Side-chain preferences of an antibody Fv against the TxlA thioredoxin domain

An aspartate in a surface loop sets a negative charge beside a patch of valines, leucines and isoleucine on the target, the thioredoxin domain of the thiol:disulfide interchange protein TxlA homolog from Synechocystis sp. All structures and outcomes here come from computational predictions assessed at the interface, and none is measured.

Target sequence: SLEAQAQRAIPLATALDNGRPTLVEFYADWCTSCQAMAPDLAELKKNYGGSVNFAMLNVDNNKWLPEVLRYRVDGIPHFVYLDDTGTAIAESIGEQPLRVLEQNITALVA

Starting Fv: VH: EVQLVQSGAEVKKPGESLKISCKASGYLRTFPGMGWVRQMPGKGLEWMGIILHFDTEIRYSPSFQGQVTISADKSISTAYLQWSSLKASDTAMYYCARGFFNPSLLFYWGQGTLVTVSS VL: DIQMTQSPSSLSASVGDRVTITCQASQDISDYLNWYQQKPGKAPKLLIYDADSLHTGVPSRFSGSGSGTDFTLTISSLQPEDIATYYCQQAYSIDHLTFGQGTKVEIK

The predicted pose of the binder on its target:
Amino acid sequence: SLEAQAQRAIPLATALDNGRPTLVEFYADWCTSCQAMAPDLAELKKNYGGSVNFAMLNVDNNKWLPEVLRYRVDGIPHFVYLDDTGTAIAESIGEQPLRVLEQNITALVA
Amino acid sequence: EVQLVQSGAEVKKPGESLKISCKASGYLRTFPGMGWVRQMPGKGLEWMGIILHFDTEIRYSPSFQGQVTISADKSISTAYLQWSSLKASDTAMYYCARGFFNPSLLFYWGQGTLVTVSS
Amino acid sequence: DIQMTQSPSSLSASVGDRVTITCQASQDISDYLNWYQQKPGKAPKLLIYDADSLHTGVPSRFSGSGSGTDFTLTISSLQPEDIATYYCQQAYSIDHLTFGQGTKVEIK
């Protein structure tokens, strides 16, 4: 579930410090599109979690307001792909097919 | 950038109906809701209530429950505040305000709509 | 309802003075306290969220502190453009947002 994924997600600070690329998901508990994508993200984490961090930032938590503004998040779900130095190299906006997310994730690890 | 643009000032008589509007200009893919704040002349800010689009819920402050109607038209990104029968005590400035995503943080504010109710 | 009480209700100070405004909640609201500035004839604008986080573009002379029931807004060196009424607002419960009664700040 989306809630269970968020509970287990790596803290962003830890993700940015461990030398791996990161997929950042901006979400909220009320977001039905985020809930619909949760099974696909679980599959990606299963397949790529050893090489890619999967961080989740709840937009209802005001501590993430700087990140929301930095990446111009104007709706959810919103995905930012960070390379191993923490530099954003791509984004996916709105509900996306699994193949699109996977394509960007494979580009991160290549 | 999101802007909240409210309808113009109104001068009304007691007993008349009124519906004022607040339009969000600029695009947000998600419309998390719109709150309303009253400010009577020379007084402070009073929370009136909010319409939450995500769960289609309207939540009124107890002082305003049954006194006004909050509504919205999502297709044109517009929220409304409405009275069926105005009283002189409804004379005030009315602001719409909303959060970015969190509805309890009033990040965006409209310019205000002055409503004057007098005989 | 969570009641918010501000002190003082008004104050006059000179340019350059340190100004302190307090806000007290009727129950523990953790750090879910926001501050707004309303200049004469204008809509309010956000200054500080979550007790101590300065909103982007707000001058650094503004700061917030506190948690639980007692919160403070400080202007370290008052400027003429800071003439305004300042409001605290609890964000602990989305169902029951409430504002303090406001603190009017004037220049002597």

Numbering is sequential along each chain. Binder residues are marked VH or VL, and unmarked residues belong to the target. Initially the aspartate, D74, forms a salt bridge with VH R29, while VH F101 rests on the patch. Each trial modifies the parent sequence, the best design so far, and only improvements are carried forward.

Trial 1. The first mutation evaluated is VH F to L at position 101, and this binder is predicted to bind more weakly than the parent sequence. The phenylalanine lies against V59, V68 and the loop from V73 to I76, whereas leucine cannot be placed reliably. A smaller, branched side chain probably covers this broad patch less well.

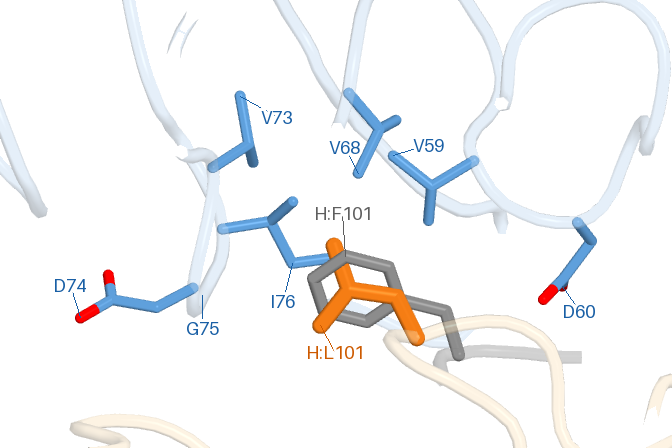
VH F (gray) to L (orange) at position 101, with target residues including V59, V68 and V73 in blue. Dashes in these pictures mark polar contacts in a single prediction; the text follows the consensus of the predictions, so the two can differ.

Trial 2. With VL S to D at position 93 and I to S at position 94, predicted binding strength seems higher, and both are kept. Neither position holds a steady target contact before or after, suggesting an indirect effect. Elsewhere, VH Y27 now meets D74 and VH T30 gains a backbone-to-backbone hydrogen bond with it, while VH F54 leaves W30.

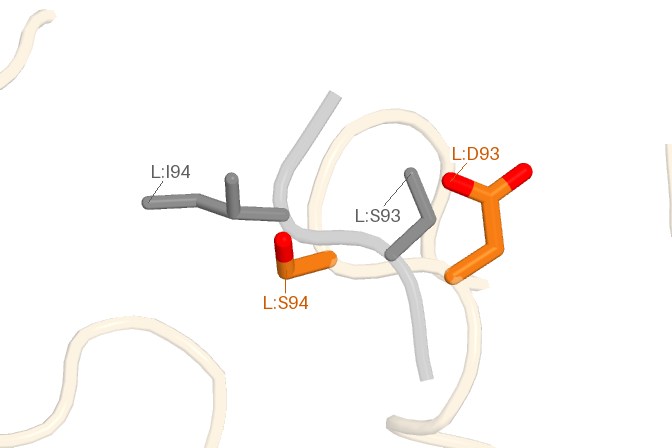
VL S to D at position 93 and I to S at position 94, with no target residue close enough to draw.

Trial 3. With VL Y to I at position 49 and D to S at position 50, predicted binding goes down sharply. The framework tyrosine lies against N62 and L65, and the aspartate hydrogen-bonds to N62. The replacements have no dependable pose. Shorter side chains may fail to reach these partners.

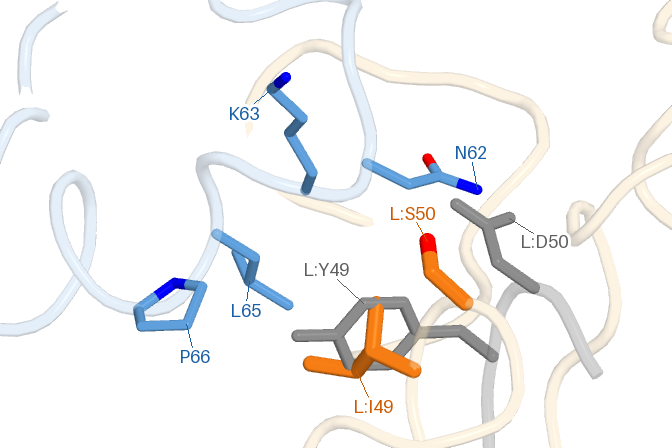
VL Y to I at position 49 and D to S at position 50, near N62 and L65.

Trial 4. Under VH F to I at position 100 and L to N at position 105, the modelled interface becomes weaker. The phenylalanine covers helical residues L65, V68 and L69, and the leucine touches N62. Reduced nonpolar surface may be responsible, although the new contacts are uncertain.

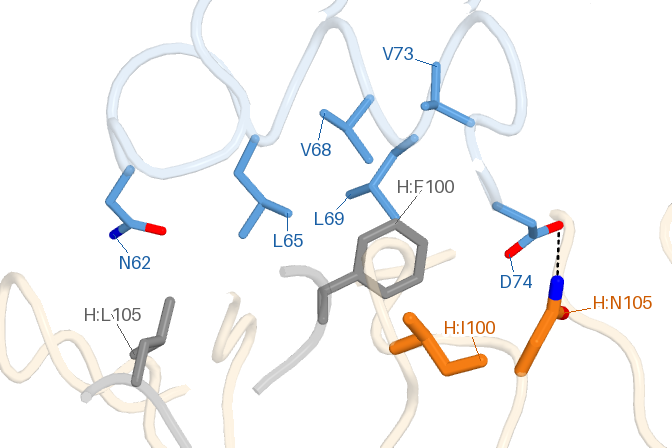
VH F to I at position 100 and L to N at position 105, near N62, L65 and V68.

Trial 5. The variant with VH Y to D at position 27, R to Y at position 29 and T to S at position 30 is expected to bind worse. All three original residues engage D74, and their replacements cannot be confidently located. Removing the salt-bridging arginine while adding an acid plausibly disfavors this acidic loop.

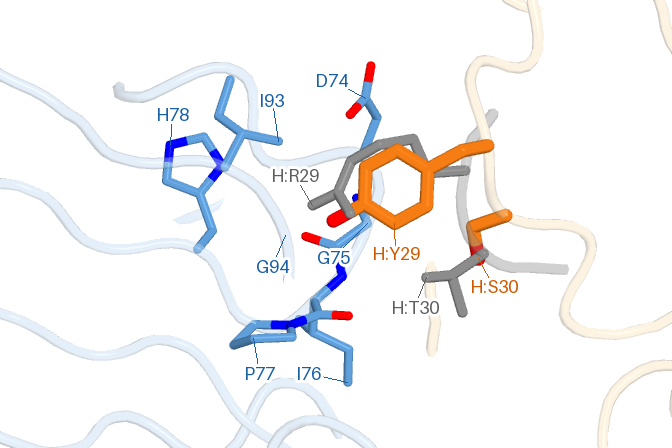
VH R to Y at position 29 and T to S at position 30, near D74, G75 and I93.

Trial 6. VH L to I at position 28, F to M at position 101 and L to I at position 105 are evaluated together, and predicted binding is far weaker. The original leucines graze D74 and touch N62, respectively. Trading the rigid ring on the patch for flexible methionine may matter, but no trustworthy pose confirms this.

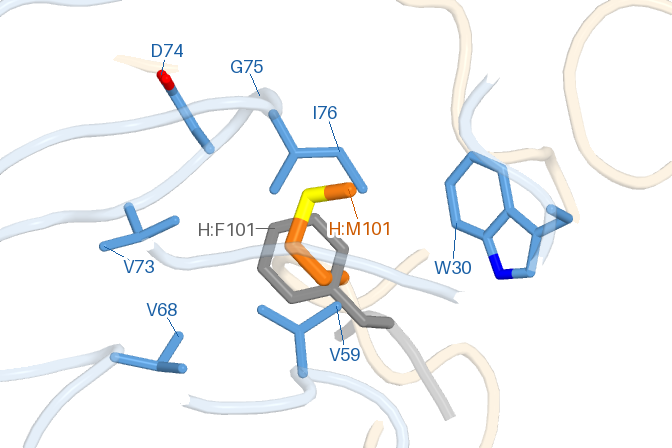
VH F to M at position 101, near V59, V68 and V73.

Trial 7. With VH F to V at position 100, VL Y to E at position 32 and VL H to P at position 96, computed binding strength seems higher. All three enter the parent sequence. Valine keeps L65 but gives up V68 and L69, and neither VL position makes a steady contact before or after. VH F101 gains I76, while VH Y27 and VH T30 lose contacts with D74. The ring may settle better beside a smaller neighbor, but no single mutation can be credited.

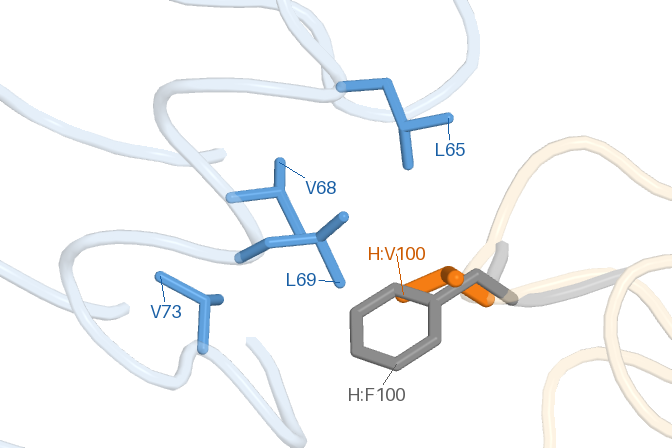
VH F to V at position 100, near L65, V68 and L69.

Trial 8. With VH R to W at position 29, F to R at position 101 and F to M at position 107, predicted binding goes down steeply. The original residues respectively pair with D74, cover the patch, and touch L65 and L69. The new arrangement is unresolved, but losing a salt bridge and bringing charge onto nonpolar surface are both likely costs.

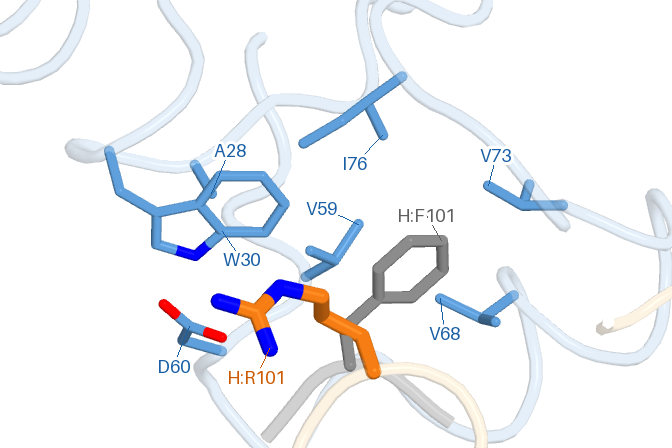
VH F to R at position 101, near W30, V59 and V68.

Trial 9. Under VH F to V at position 101, N to R at position 102 and L to N at position 105, the modelled interface becomes much weaker. VH N102 originally hydrogen-bonds to N62 and the D60 backbone, while the leucine only brushes N62 and L65. No reliable pose emerges. Valine may underfill the patch, and arginine may be too long for those bonds.

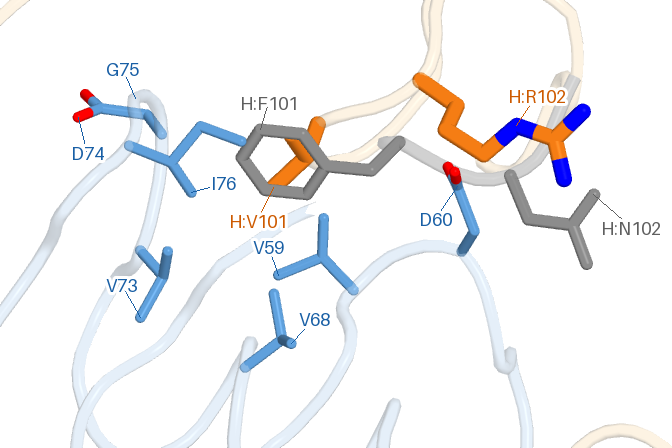
VH F to V at position 101 and N to R at position 102, near V59, D60 and V68.

Trial 10. The variant with VH P to V at position 32 and L to V at position 105 is predicted to bind far worse. The proline has no steady contact, the leucine only marginal ones, and neither valine is placed confidently. Contacts do not explain the loss, though proline may help shape its loop.

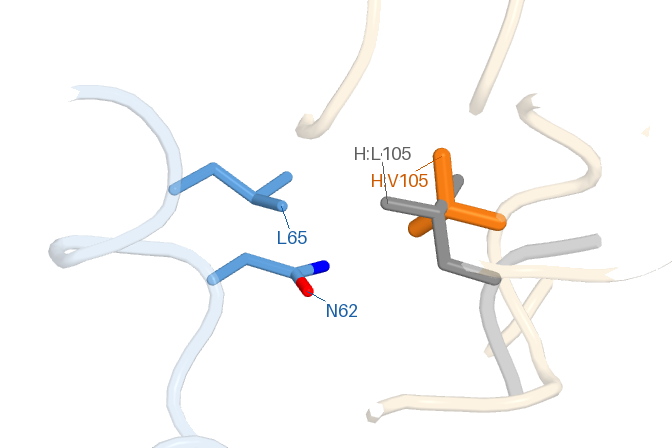
VH L to V at position 105, near N62 and L65.

Trial 11. VL D to S at position 95 is evaluated, and this binder is predicted to bind about as strongly as the parent sequence, which is retained. Neither residue steadily touches the target, so this charge appears to matter little.

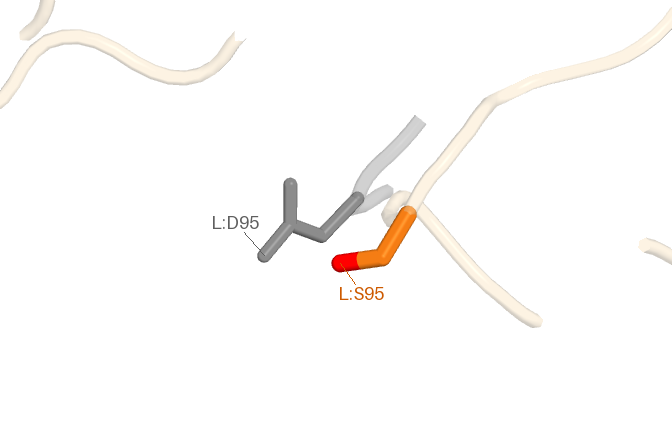
VL D to S at position 95, with no target residue close enough to draw.

Trial 12. With VH L to I at position 28 and F to Y at position 101, predicted binding strength seems lower. Isoleucine meets D74 more fully than leucine. Tyrosine keeps most of the ring's contacts and hydrogen-bonds to the G75 backbone, but loses I76. That bond may not repay the cost of burying a hydroxyl.

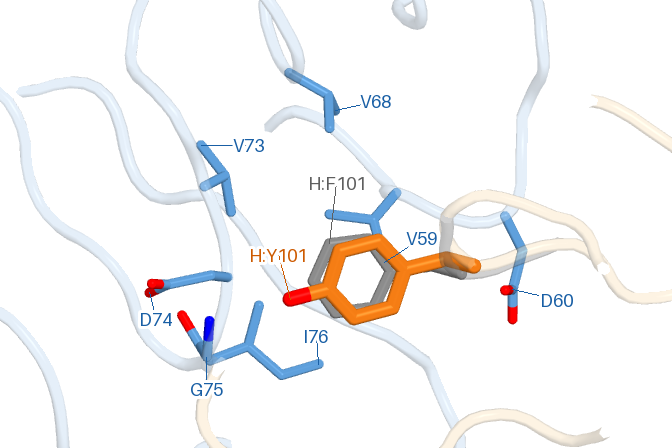
VH F to Y at position 101, near V59, G75 and I76.

Trial 13. With VH F to L at position 107, predicted binding goes up, and the mutation is kept. Leucine retains L69 and releases L65. VH Y27 gains R72, and VH R29 and VH T30 add contacts with D74. Meanwhile VH H53 leaves W30, VH V100 leaves L65, and VH N102 loses its D60 bond. Less bulk against the helix may let the Fv settle toward the aspartate loop.

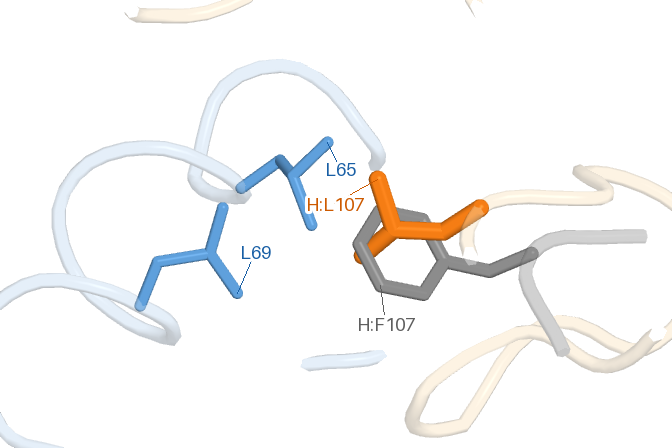
VH F to L at position 107, near L65 and L69.

Trial 14. Under VH L to H at position 28, the modelled interface becomes weaker. Both side chains lie against D74, and the more polar histidine adds no hydrogen bond. The contacts leave the difference unexplained.

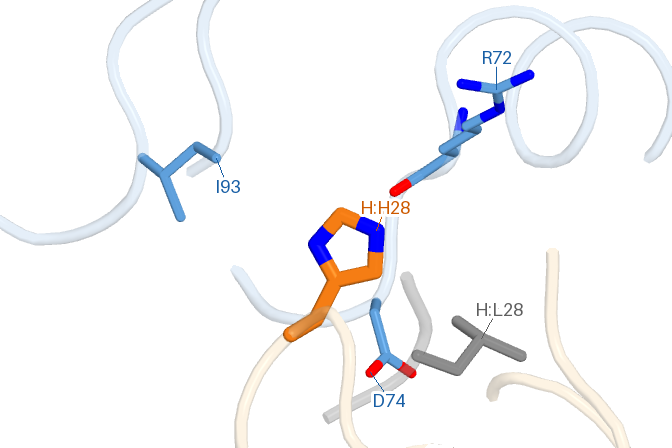
VH L to H at position 28, near R72, D74 and I93, with the old binder laid onto the new pose.

Trial 15. The variant with VH T to H at position 30 and L to W at position 107 is expected to bind much worse. Histidine preserves most of threonine's D74 contacts but loses a hydrogen bond to that residue's backbone. Tryptophan reaches L65 as well as L69, VH V100 shifts from V68 to L65, and VH N102 regains D60. This partly reverses trial 13, suggesting that bulk displaces the Fv.

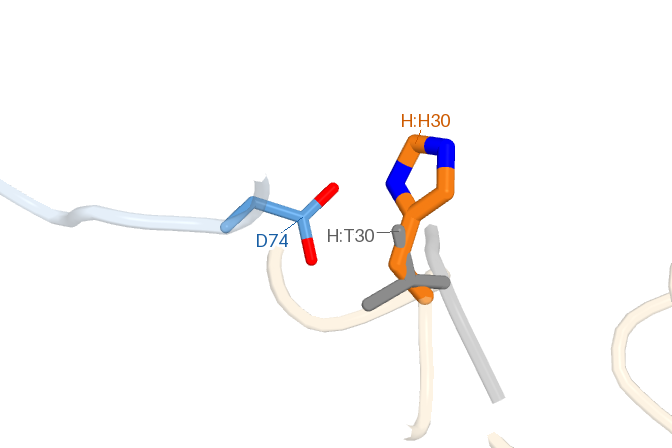
VH T to H at position 30, beside D74.

Trial 16. VH T to V at position 30 and L to H at position 107 are evaluated together, and predicted binding is far weaker. Valine, lacking threonine's hydroxyl, gives up the D74 hydrogen bonds and touches W30, while histidine only grazes L69. VH R29 recovers its D74 salt bridge, apparently without making up the loss.

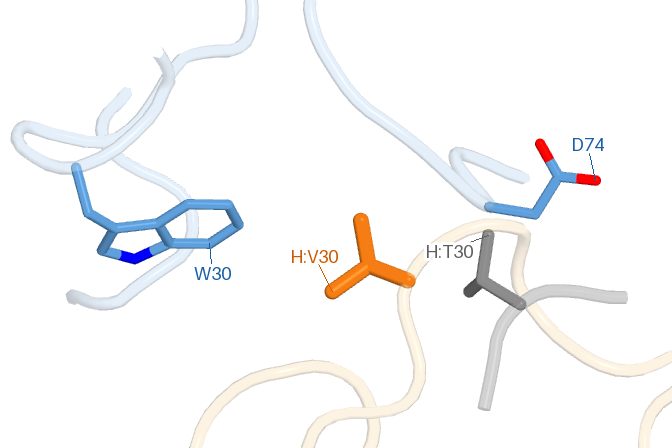
VH T to V at position 30, near W30 and D74.

Trial 17. With VH Y to V at position 27, VH L to P at position 28 and VL Y to N at position 49, computed binding strength seems much lower. Valine loses R72, and both new VH residues merely skim D74. Asparagine bonds to the N62 backbone but abandons L65, and VL D50 loses its N62 hydrogen bond. Poorer packing probably outweighs the gains, which include the VH R29 salt bridge.

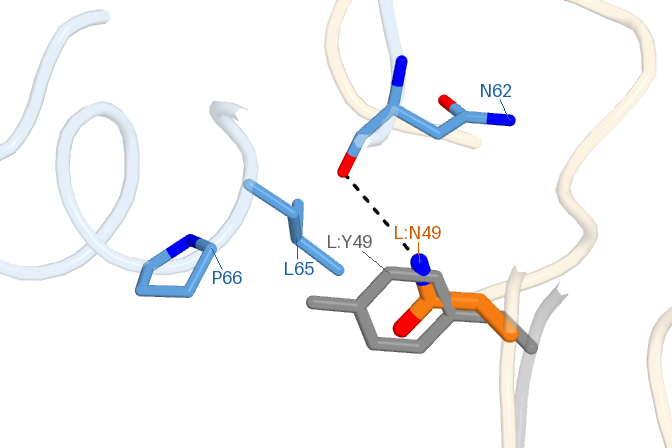
VL Y to N at position 49, near N62, L65 and P66.

The best design arises in trial 13 and also carries the mutations of trials 2 and 7. It is predicted to bind far better than the starting Fv, with moderate confidence in the modelled interface.

Final Fv: VH: EVQLVQSGAEVKKPGESLKISCKASGYLRTFPGMGWVRQMPGKGLEWMGIILHFDTEIRYSPSFQGQVTISADKSISTAYLQWSSLKASDTAMYYCARGVFNPSLLLYWGQGTLVTVSS VL: DIQMTQSPSSLSASVGDRVTITCQASQDISDELNWYQQKPGKAPKLLIYDADSLHTGVPSRFSGSGSGTDFTLTISSLQPEDIATYYCQQAYDSDPLTFGQGTKVEIK

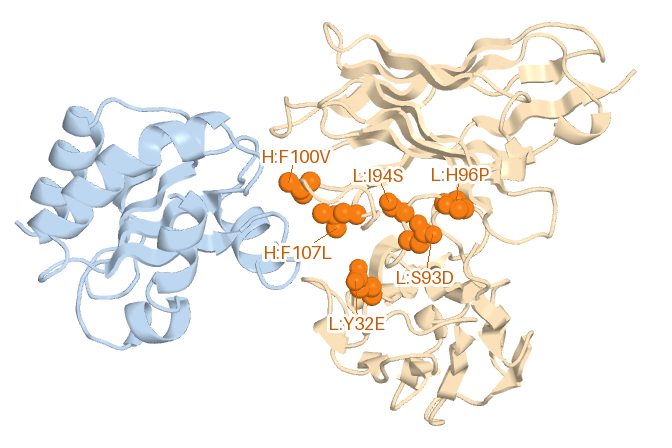
The final complex, with the target pale blue, the binder pale orange and side chains differing from the start as orange spheres.

The predictions favor phenylalanine at VH 101, spanning V59, V68, V73 and I76. Around D74 they favor leucine at VH 28 and a small hydrogen-bonding threonine at VH 30, supported by the VH R29 backbone and by VH Y27 against R72. The best model has no salt bridge to D74. Against the helix, modest aliphatic residues suit VH 107 and perhaps VH 100. N62 takes hydrogen bonds from VH N102 and VL D50, with aromatic VL Y49 covering it and L65.

The predictions disfavor leucine at VH 101 and histidine at VH 28. On the less direct evidence of combined mutations, they also disfavor the other replacements tried at VH 101, bulky or polar residues at VH 107, and shorter side chains at VL 49 and VL 50.